The target was the putative Nudix hydrolase NudL from Ectothiorhodospiraceae.

Target sequence: MTVPVQSCWVRERFAAARMPVRAAIPEDAPLHPAAVLVPLVERPEGLHLILTRRTPHLRAHAGQISFPGGRIEPHDPSSLAAALREAEEEIGLSQTSVELLGSLPEYPTGTGFRIQPWVGLVDPQAHLVPDPVEVDEIFEVPLQYVLDVTNHRPHPVSHGGRRYRLCAIPYRDYYIWGATAAILRDLYRLLADCPEAPETP

Starting nanobody, numbered sequentially along the chain: EVQLVESGGGLVQPGGSLRLSCVGSGRISIGYRFGWYRQAPGQEPEFLARIRGNGVTTYADSVKGRFTISRDLAKSTVYLQMDYLKPEDTAVYYCNAREPGPSPGAWGQGTQVTVSS

A model of the two together, with the target as the first chain:
Amino acid sequence: MTVPVQSCWVRERFAAARMPVRAAIPEDAPLHPAAVLVPLVERPEGLHLILTRRTPHLRAHAGQISFPGGRIEPHDPSSLAAALREAEEEIGLSQTSVELLGSLPEYPTGTGFRIQPWVGLVDPQAHLVPDPVEVDEIFEVPLQYVLDVTNHRPHPVSHGGRRYRLCAIPYRDYYIWGATAAILRDLYRLLADCPEAPETP
Amino acid sequence: EVQLVESGGGLVQPGGSLRLSCVGSGRISIGYRFGWYRQAPGQEPEFLARIRGNGVTTYADSVKGRFTISRDLAKSTVYLQMDYLKPEDTAVYYCNAREPGPSPGAWGQGTQVTVSS
């Protein structure tokens, strides 16, 4: 098994990390529990994030960029189990192909959910098969792109008469925003706030 | 905007069978996942079965081999065939529909199933 320097770096960051402070957004109470997997995969050029595009036929959030995930069901034994089940169902990712690194703070959505993100390293040899009814596309974003704060754009949101500045991350023809961008912002804060600086040029 | 109506509940003797129906109305896409749940008084809802748009089914261990979920897309109807019913199956049975992800769903009003000798 080969573990490139960038995988070792991320493992060290999660081992040393403090929980990042999440930007406040308004939330409806009560919130329904949901979970997502934030999948990282090692490529020759470095770590990449695996993301999905929702099919255009879905009523909610059609065509939006998201992590694999969904509502936590009563029979799920944990939020981690829910995230892994959804990843297997949506993109064919076997749970045995995922090494858990840790979690990020729960994200409350404006649509009545609280999302528990779980970060995992995916076996580079894992075979991903999208469920074409639910997932239009599986694609990757270099982690380095997300860790470069100059790629983060403000995305103003108004709720309850107050203005909030959320994050968007445009990447090629993809526009990552909403909960997905907020969770990626938390990932950036966790990794960039580590006491050890990355050893990169 | 998606509405669900369950039917087919009733009183049945142990060992008997019932077939529940859940008829959906409103804008229902192929991407909806349909499920059956049940709830006895004072208990949390129990997941029983789910069918996805691609036809894949999932069953709770407590009902696997006895219950069968199916759907008729043309009629926007989901069925739960319940065989070899036991007194422990007594509950209100609910149909649920939702899209993947953290998405809103719809619940039916429920249909009572009572298994009693």
């Amino acid at each position: 098994m080969t573990v490139p320097v960038q995988s070792c770096w991320v493992r060290e960051r999660f081992a040393a990390a403090r929980m990042p402070v999440r930007a406040a957004i308004p939330e409806d109470a009560p919130l329904h529990p949901a979970a997502v997997l934030v999948p990282l995969v090692e490529r020759p050029e470095g770590l990449h994030l695996i993301l999905t595009r929702r099919t255009p036929h879905l009523r909610a959030h059609a065509g939006q960029i998201s992590f694999p995930g969904g509502r936590i069901e009563p029979h799920d034994p944990s939020s981690l189990a829910a995230a892994l089940r959804e990843a297997e169902e949506e993109i064919g990712l076997s749970q045995t192909s995922v090494e858990l690194l840790g979690s990020l703070p729960e994200y409350p959505t404006g649509t009545g959910f609280r999302i528990q993100p779980w970060v995992g390293l995916v076996d580079p040899q894992a075979h991903l098969v999208p469920d074409p009814v639910e997932v239009d596309e599986i694609f990757e974003v270099p982690l380095q792109y997300v860790l470069d704060v100059t790629n983060h754009r403000p995305h103003p949101v108004s709720h309850g008469g107050r203005r909030y500045r959320l994050c968007a991350i445009p990447y090629r023809d993809y526009y990552i925003w909403g909960a997905t961008a907020a969770i990626l912002r938390d990932l950036y804060r966790l990794l960039a706030d580590c006491p050890e600086a990355p050893e990169t040029p | 905007e998606v509405q669900l109506v369950e039917s087919g509940g009733g009183l049945v003797q142990p060992g008997g069978s019932l077939r529940l129906s859940c008829v959906g109305s409103g804008r229902i896409s192929i991407g909806y996942r349909f499920g059956w749940y049940r709830q006895a008084p004072g208990q949390e809802p129990e997941f029983l079965a789910r069918i996805r748009g691609n036809g894949v089914t999932t069953y709770a261990d407590s009902v696997k081999g006895r219950f069968t979920i199916s759907r008729d897309l043309a009629k926007s109807t989901v069925y739960l065939q319940m065989d070899y019913l036991k007194p422990e199956d007594t509950a209100v049975y609910y149909c649920n529909a939702r899209e993947p992800g953290p998405s809103p769903g719809a619940w039916g009003q429920g249909t009572q199933v009572t298994v009693s000798s």

Every structure and outcome here was computed, not measured.

## Candidate 1

Put simply, editing binder tyrosine 32 to tryptophan, arginine 52 to threonine and proline 102 to glutamate made predicted binding far weaker than for the baseline, the starting design. No reliable pose emerged. Arg52 in CDR2 had formed salt bridges with target Asp131 and Glu134, which threonine cannot make, but the edits' effects could not be separated.

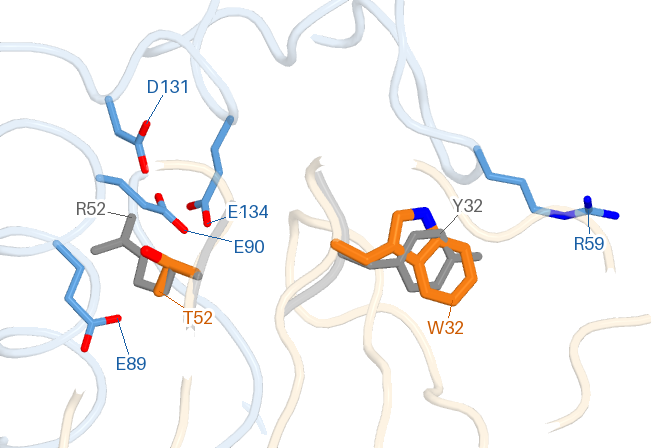
Arginine 52 to threonine and tyrosine 32 to tryptophan, overlaid on the baseline pose (old side chains gray, new orange), with target Arg59, Glu89, Asp131 and Glu134 in blue. Dashes in these pictures mark polar contacts in a single prediction; a bond that most other predictions lack is treated as absent in the text.

## Candidate 2

The glycine 101 to histidine variant was predicted to be a far weaker binder than the baseline. This CDR3 glycine had lain lightly against target Arg54, Gly69, Gly70, Arg71 and Glu90. Histidine gave no dependable pose, probably for lack of room.

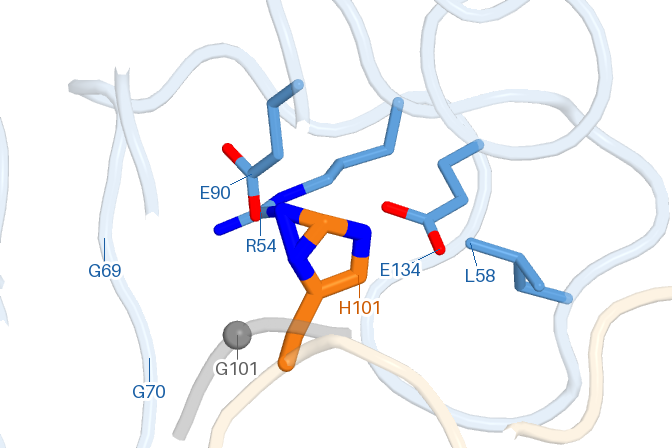
Glycine 101 to histidine, with target Arg54, Gly69, Gly70 and Glu90.

## Candidate 3

With binder arginine 50 to tyrosine, arginine 52 to serine and asparagine 54 to proline, predicted engagement waned sharply and the pose became uncertain. These CDR2 edits removed side chains that had paired with target Glu73, Glu89, Asp131 and Glu134, plausibly leaving that acidic surface short of partners.

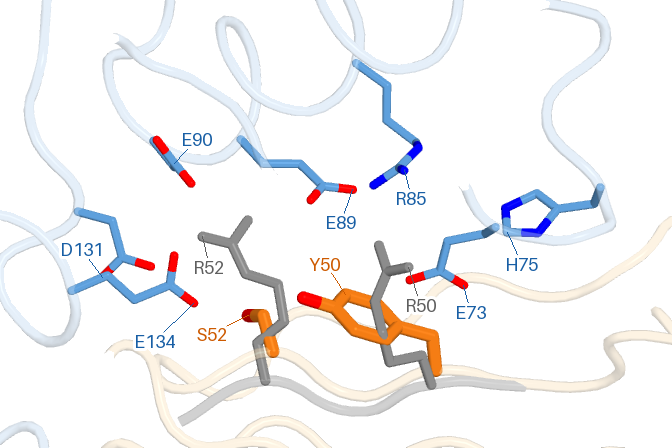
Arginine 50 to tyrosine and arginine 52 to serine, overlaid on the baseline pose, with target Glu73, Glu89, Asp131 and Glu134.

## Candidate 4

Due to arginine 50 to tyrosine alone, the modelled interaction was severely undermined, leaving no trustworthy pose. Binder Arg50 had bridged target Glu73 and Glu89. Those attractions apparently outweighed any repulsion from the target's nearby Arg85.

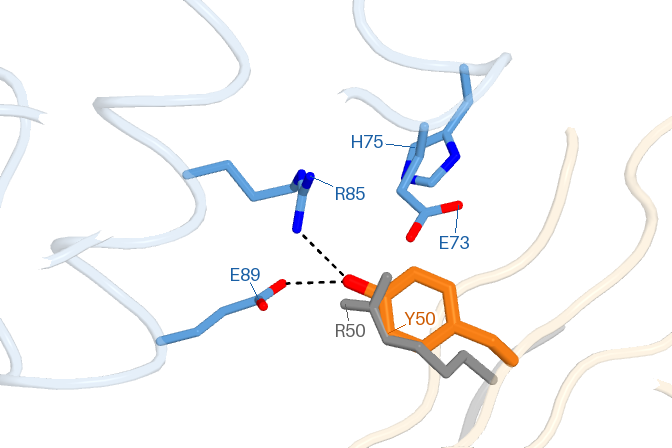
Arginine 50 to tyrosine, with target Glu73, His75, Arg85 and Glu89.

## Candidate 5

The interface after glutamate 99 to glutamine was predicted to be far less stable. Glu99 in CDR3 had rested against target Leu58 and Arg59 and hydrogen-bonded to the backbone of Arg59 and Ala60. Glutamine is similar in size yet gave no reliable pose, suggesting that this loop needed the charged carboxylate.

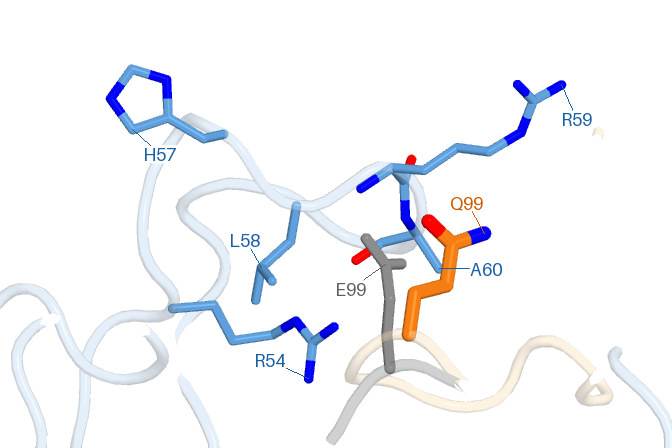
Glutamate 99 to glutamine, overlaid on the baseline pose, with target Leu58, Arg59 and Ala60.

## Candidate 6

Put simply, glycine 31 to alanine made the binder stick more tightly in the prediction, and it became the baseline. This CDR1 position had grazed target Leu58 and Val133, and now also brushed His57 and Glu134. Binder Pro102 gained a backbone hydrogen bond to target His61, while binder Tyr37 and Pro100 lost hydrogen bonds. These contacts did not clearly explain the gain; alanine may have steadied the loop.

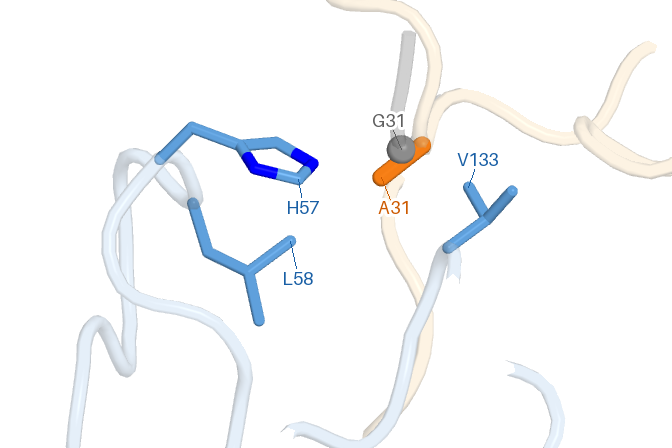
Glycine 31 to alanine, with target His57, Leu58 and Val133.

## Candidate 7

The glycine 101 to tryptophan variant was a weaker predicted binder than the baseline. Like histidine, it could not be placed with confidence, again suggesting little space beside target Gly69 and Gly70.

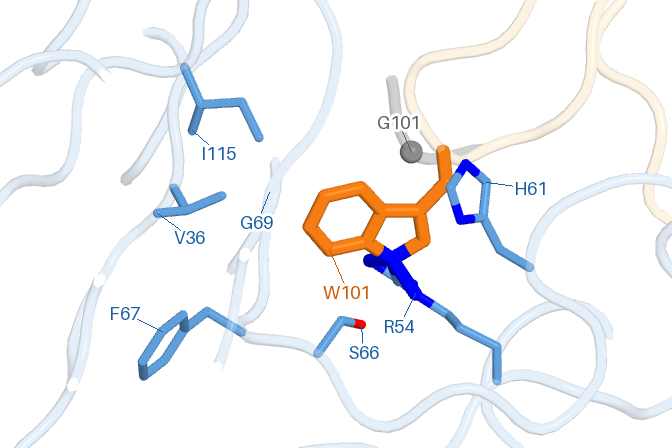
Glycine 101 to tryptophan, with target Val36, Arg54, His61 and Gly69.

## Candidate 8

Engagement by the asparagine 54 to arginine variant was predicted to fall steeply. Binder Asn54 had sat against target Asp131 and hydrogen-bonded to it. Arginine offered a complementary charge but no settled pose, perhaps because it was too long for this contact.

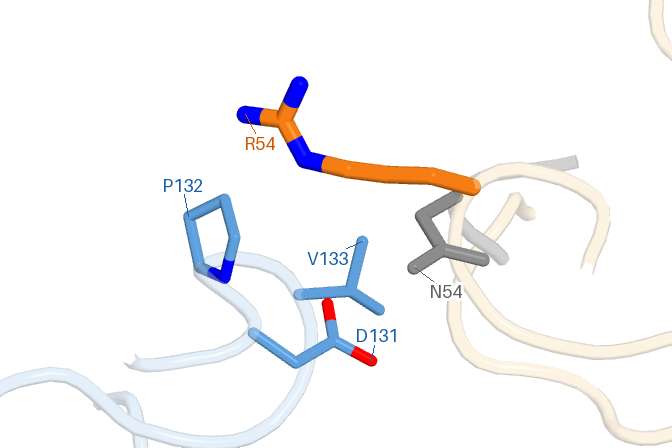
Asparagine 54 to arginine, with target Asp131, Pro132 and Val133.

## Candidate 9

Due to serine 29 to asparagine, proline 102 to phenylalanine and glycine 105 to glutamate, the modelled interaction was reinforced, and all were carried forward. Binder Pro102 had touched target Phe113 and bonded to His61. Phenylalanine lost that bond but nestled against target Ala34, Val36, Gly70, Phe113 and Ile115, a nonpolar patch suited to an aromatic ring. Binder Asn29 pressed more closely on target His57, and binder Glu105 added a salt bridge to target Arg71. No single edit could be credited.

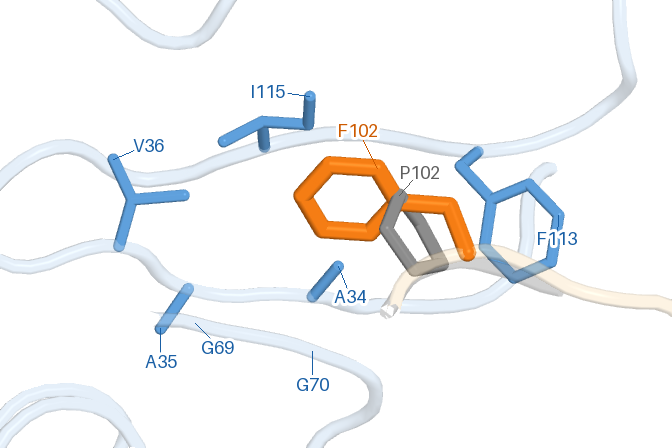
Proline 102 to phenylalanine, with target Ala34, Val36, Phe113 and Ile115.

## Candidate 10

The modelled interface after proline 100 to phenylalanine was far less stable. Binder Pro100 had lain against target Leu58 and Glu134, with a backbone hydrogen bond to Arg54. Phenylalanine lost that bond and Leu58, sitting among the target's charged Arg54, Glu90 and Glu134. Binder Asn29 and Ile30 also lost contacts, suggesting that the larger ring displaced CDR1.

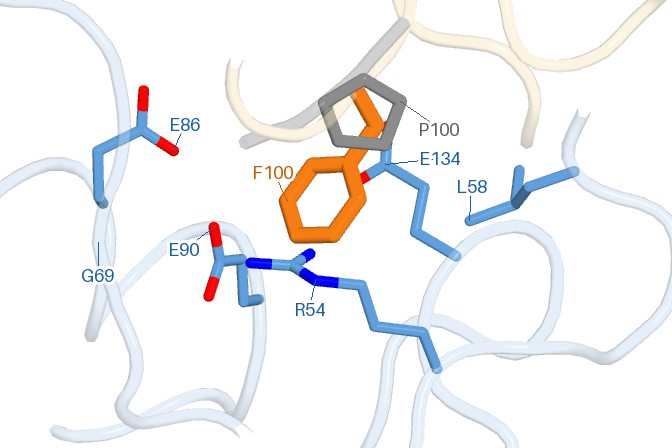
Proline 100 to phenylalanine, with target Arg54, Leu58, Glu90 and Glu134.

## Candidate 11

Put simply, glutamate 105 to leucine tightened predicted binding, giving a new baseline. This CDR3 position gave up its salt bridge to target Arg71, but leucine lay against both Arg71 and Pro74. Binder Arg98 gained a salt bridge to target Glu86, and binder Tyr37 a hydrogen bond to target His75, although binder Asn29, Tyr32 and Pro100 lost contacts. Nonpolar packing seemed more valuable here than an ion pair.

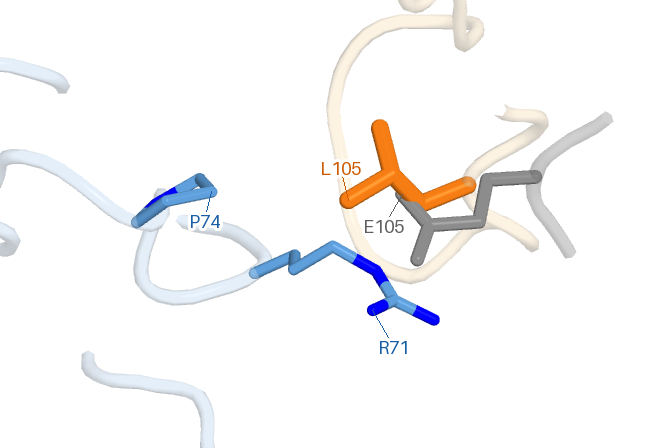
Glutamate 105 to leucine, with target Arg71 and Pro74.

## Candidate 12

The variant combining glutamate 99 to leucine, glycine 101 to valine and serine 103 to threonine was a far weaker predicted binder, with no dependable pose. Binder Gly101 and Ser103 had made backbone hydrogen bonds with target Arg71. Blame could not be assigned, but losing the Glu99 carboxylate and enlarging Gly101 both echoed earlier setbacks.

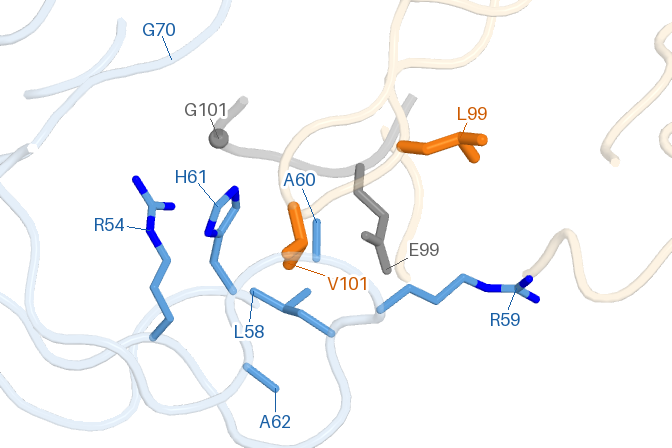
Glycine 101 to valine and glutamate 99 to leucine, overlaid on the baseline pose, with target Arg54, Arg59, Ala60 and Gly70.

## Candidate 13

With arginine 52 to asparagine, valine 56 to lysine and threonine 58 to tyrosine, predicted engagement persisted about unchanged, and the baseline stayed. Binder Asn52 hydrogen-bonded to target Glu89 but lacked arginine's salt bridge to Asp131. Binder Tyr58 newly touched target Glu89, while binder Lys56 found no lasting partner. Arg52 was thus replaceable, at least in this combination.

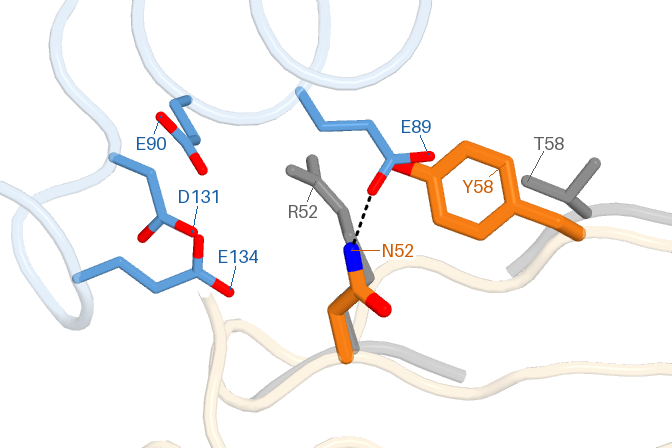
Arginine 52 to asparagine and threonine 58 to tyrosine, with target Glu89, Asp131 and Glu134.

## Candidate 14

Due to serine 103 to glutamine, the computed interaction was badly undermined. The backbone hydrogen bond to target Arg71 survived, but binder Arg27 lost its bond to target Arg59, and binder Arg98 its packing against target Glu73. The longer side chain may have shifted how the binder sat.

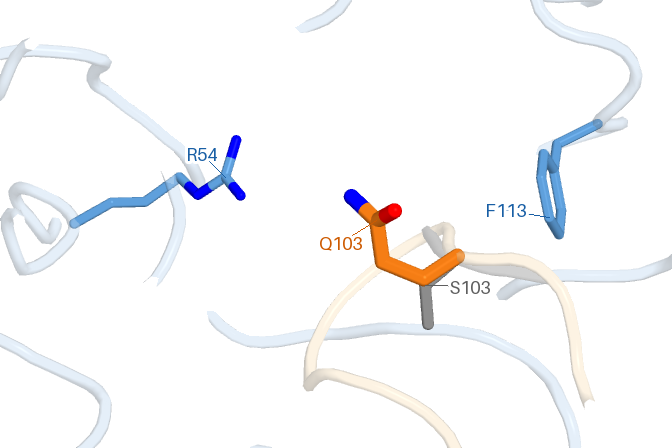
Serine 103 to glutamine, with target Arg54 and Phe113.

## Candidate 15

The interface after threonine 58 to tyrosine alone was predicted to be less stable. Binder Thr58 had made no lasting contact, whereas tyrosine reached target Glu89, and binder Pro100 regained its bond to target Arg54. These contacts did not explain the decline, which candidate 13's other edits may have offset.

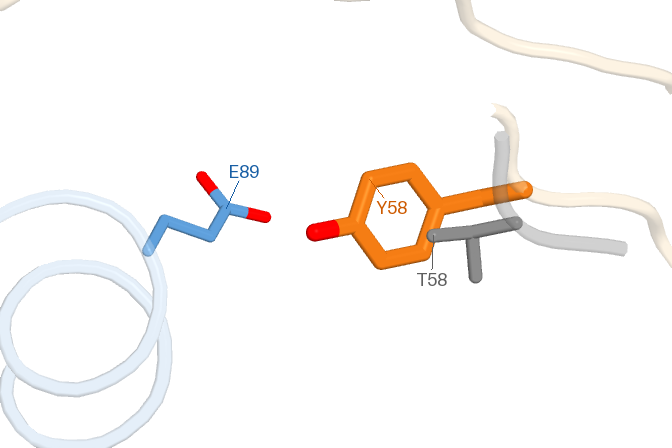
Threonine 58 to tyrosine, with target Glu89.

## Overall result and target preferences

Candidate 11 was best, carrying serine 29 to asparagine, glycine 31 to alanine, proline 102 to phenylalanine and glycine 105 to leucine. It was predicted to bind far better than the start, with moderate confidence in its interface.

Final sequence: EVQLVESGGGLVQPGGSLRLSCVGSGRINIAYRFGWYRQAPGQEPEFLARIRGNGVTTYADSVKGRFTISRDLAKSTVYLQMDYLKPEDTAVYYCNAREPGFSPLAWGQGTQVTVSS

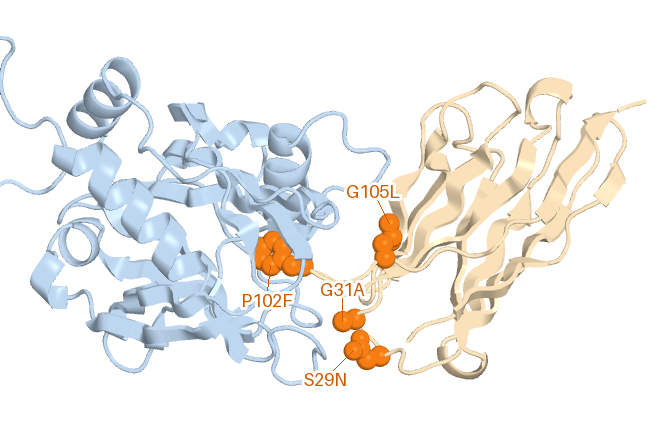
The final complex, with the target pale blue, the binder pale orange and side chains differing from the start as orange spheres.

The predictions favored positive charge facing the target's Glu73, Glu86, Glu89, Asp131 and Glu134, supplied by binder Arg33, Arg50, Arg52 and Arg98, although only Arg50 was tested alone. They also favored binder Asn54 against target Asp131, and a carboxylate at binder position 99 for the backbone of target Arg59 and Ala60.

Nonpolar side chains suited binder position 105, beside target Pro74, and probably position 102, against target Val36, Phe113 and Ile115. Alanine was preferred to glycine at binder position 31. The predictions argued against enlarging binder Pro100, Gly101 or Ser103, neutralizing Arg50 or Glu99, or introducing Arg54 or a lone Tyr58 into the binder.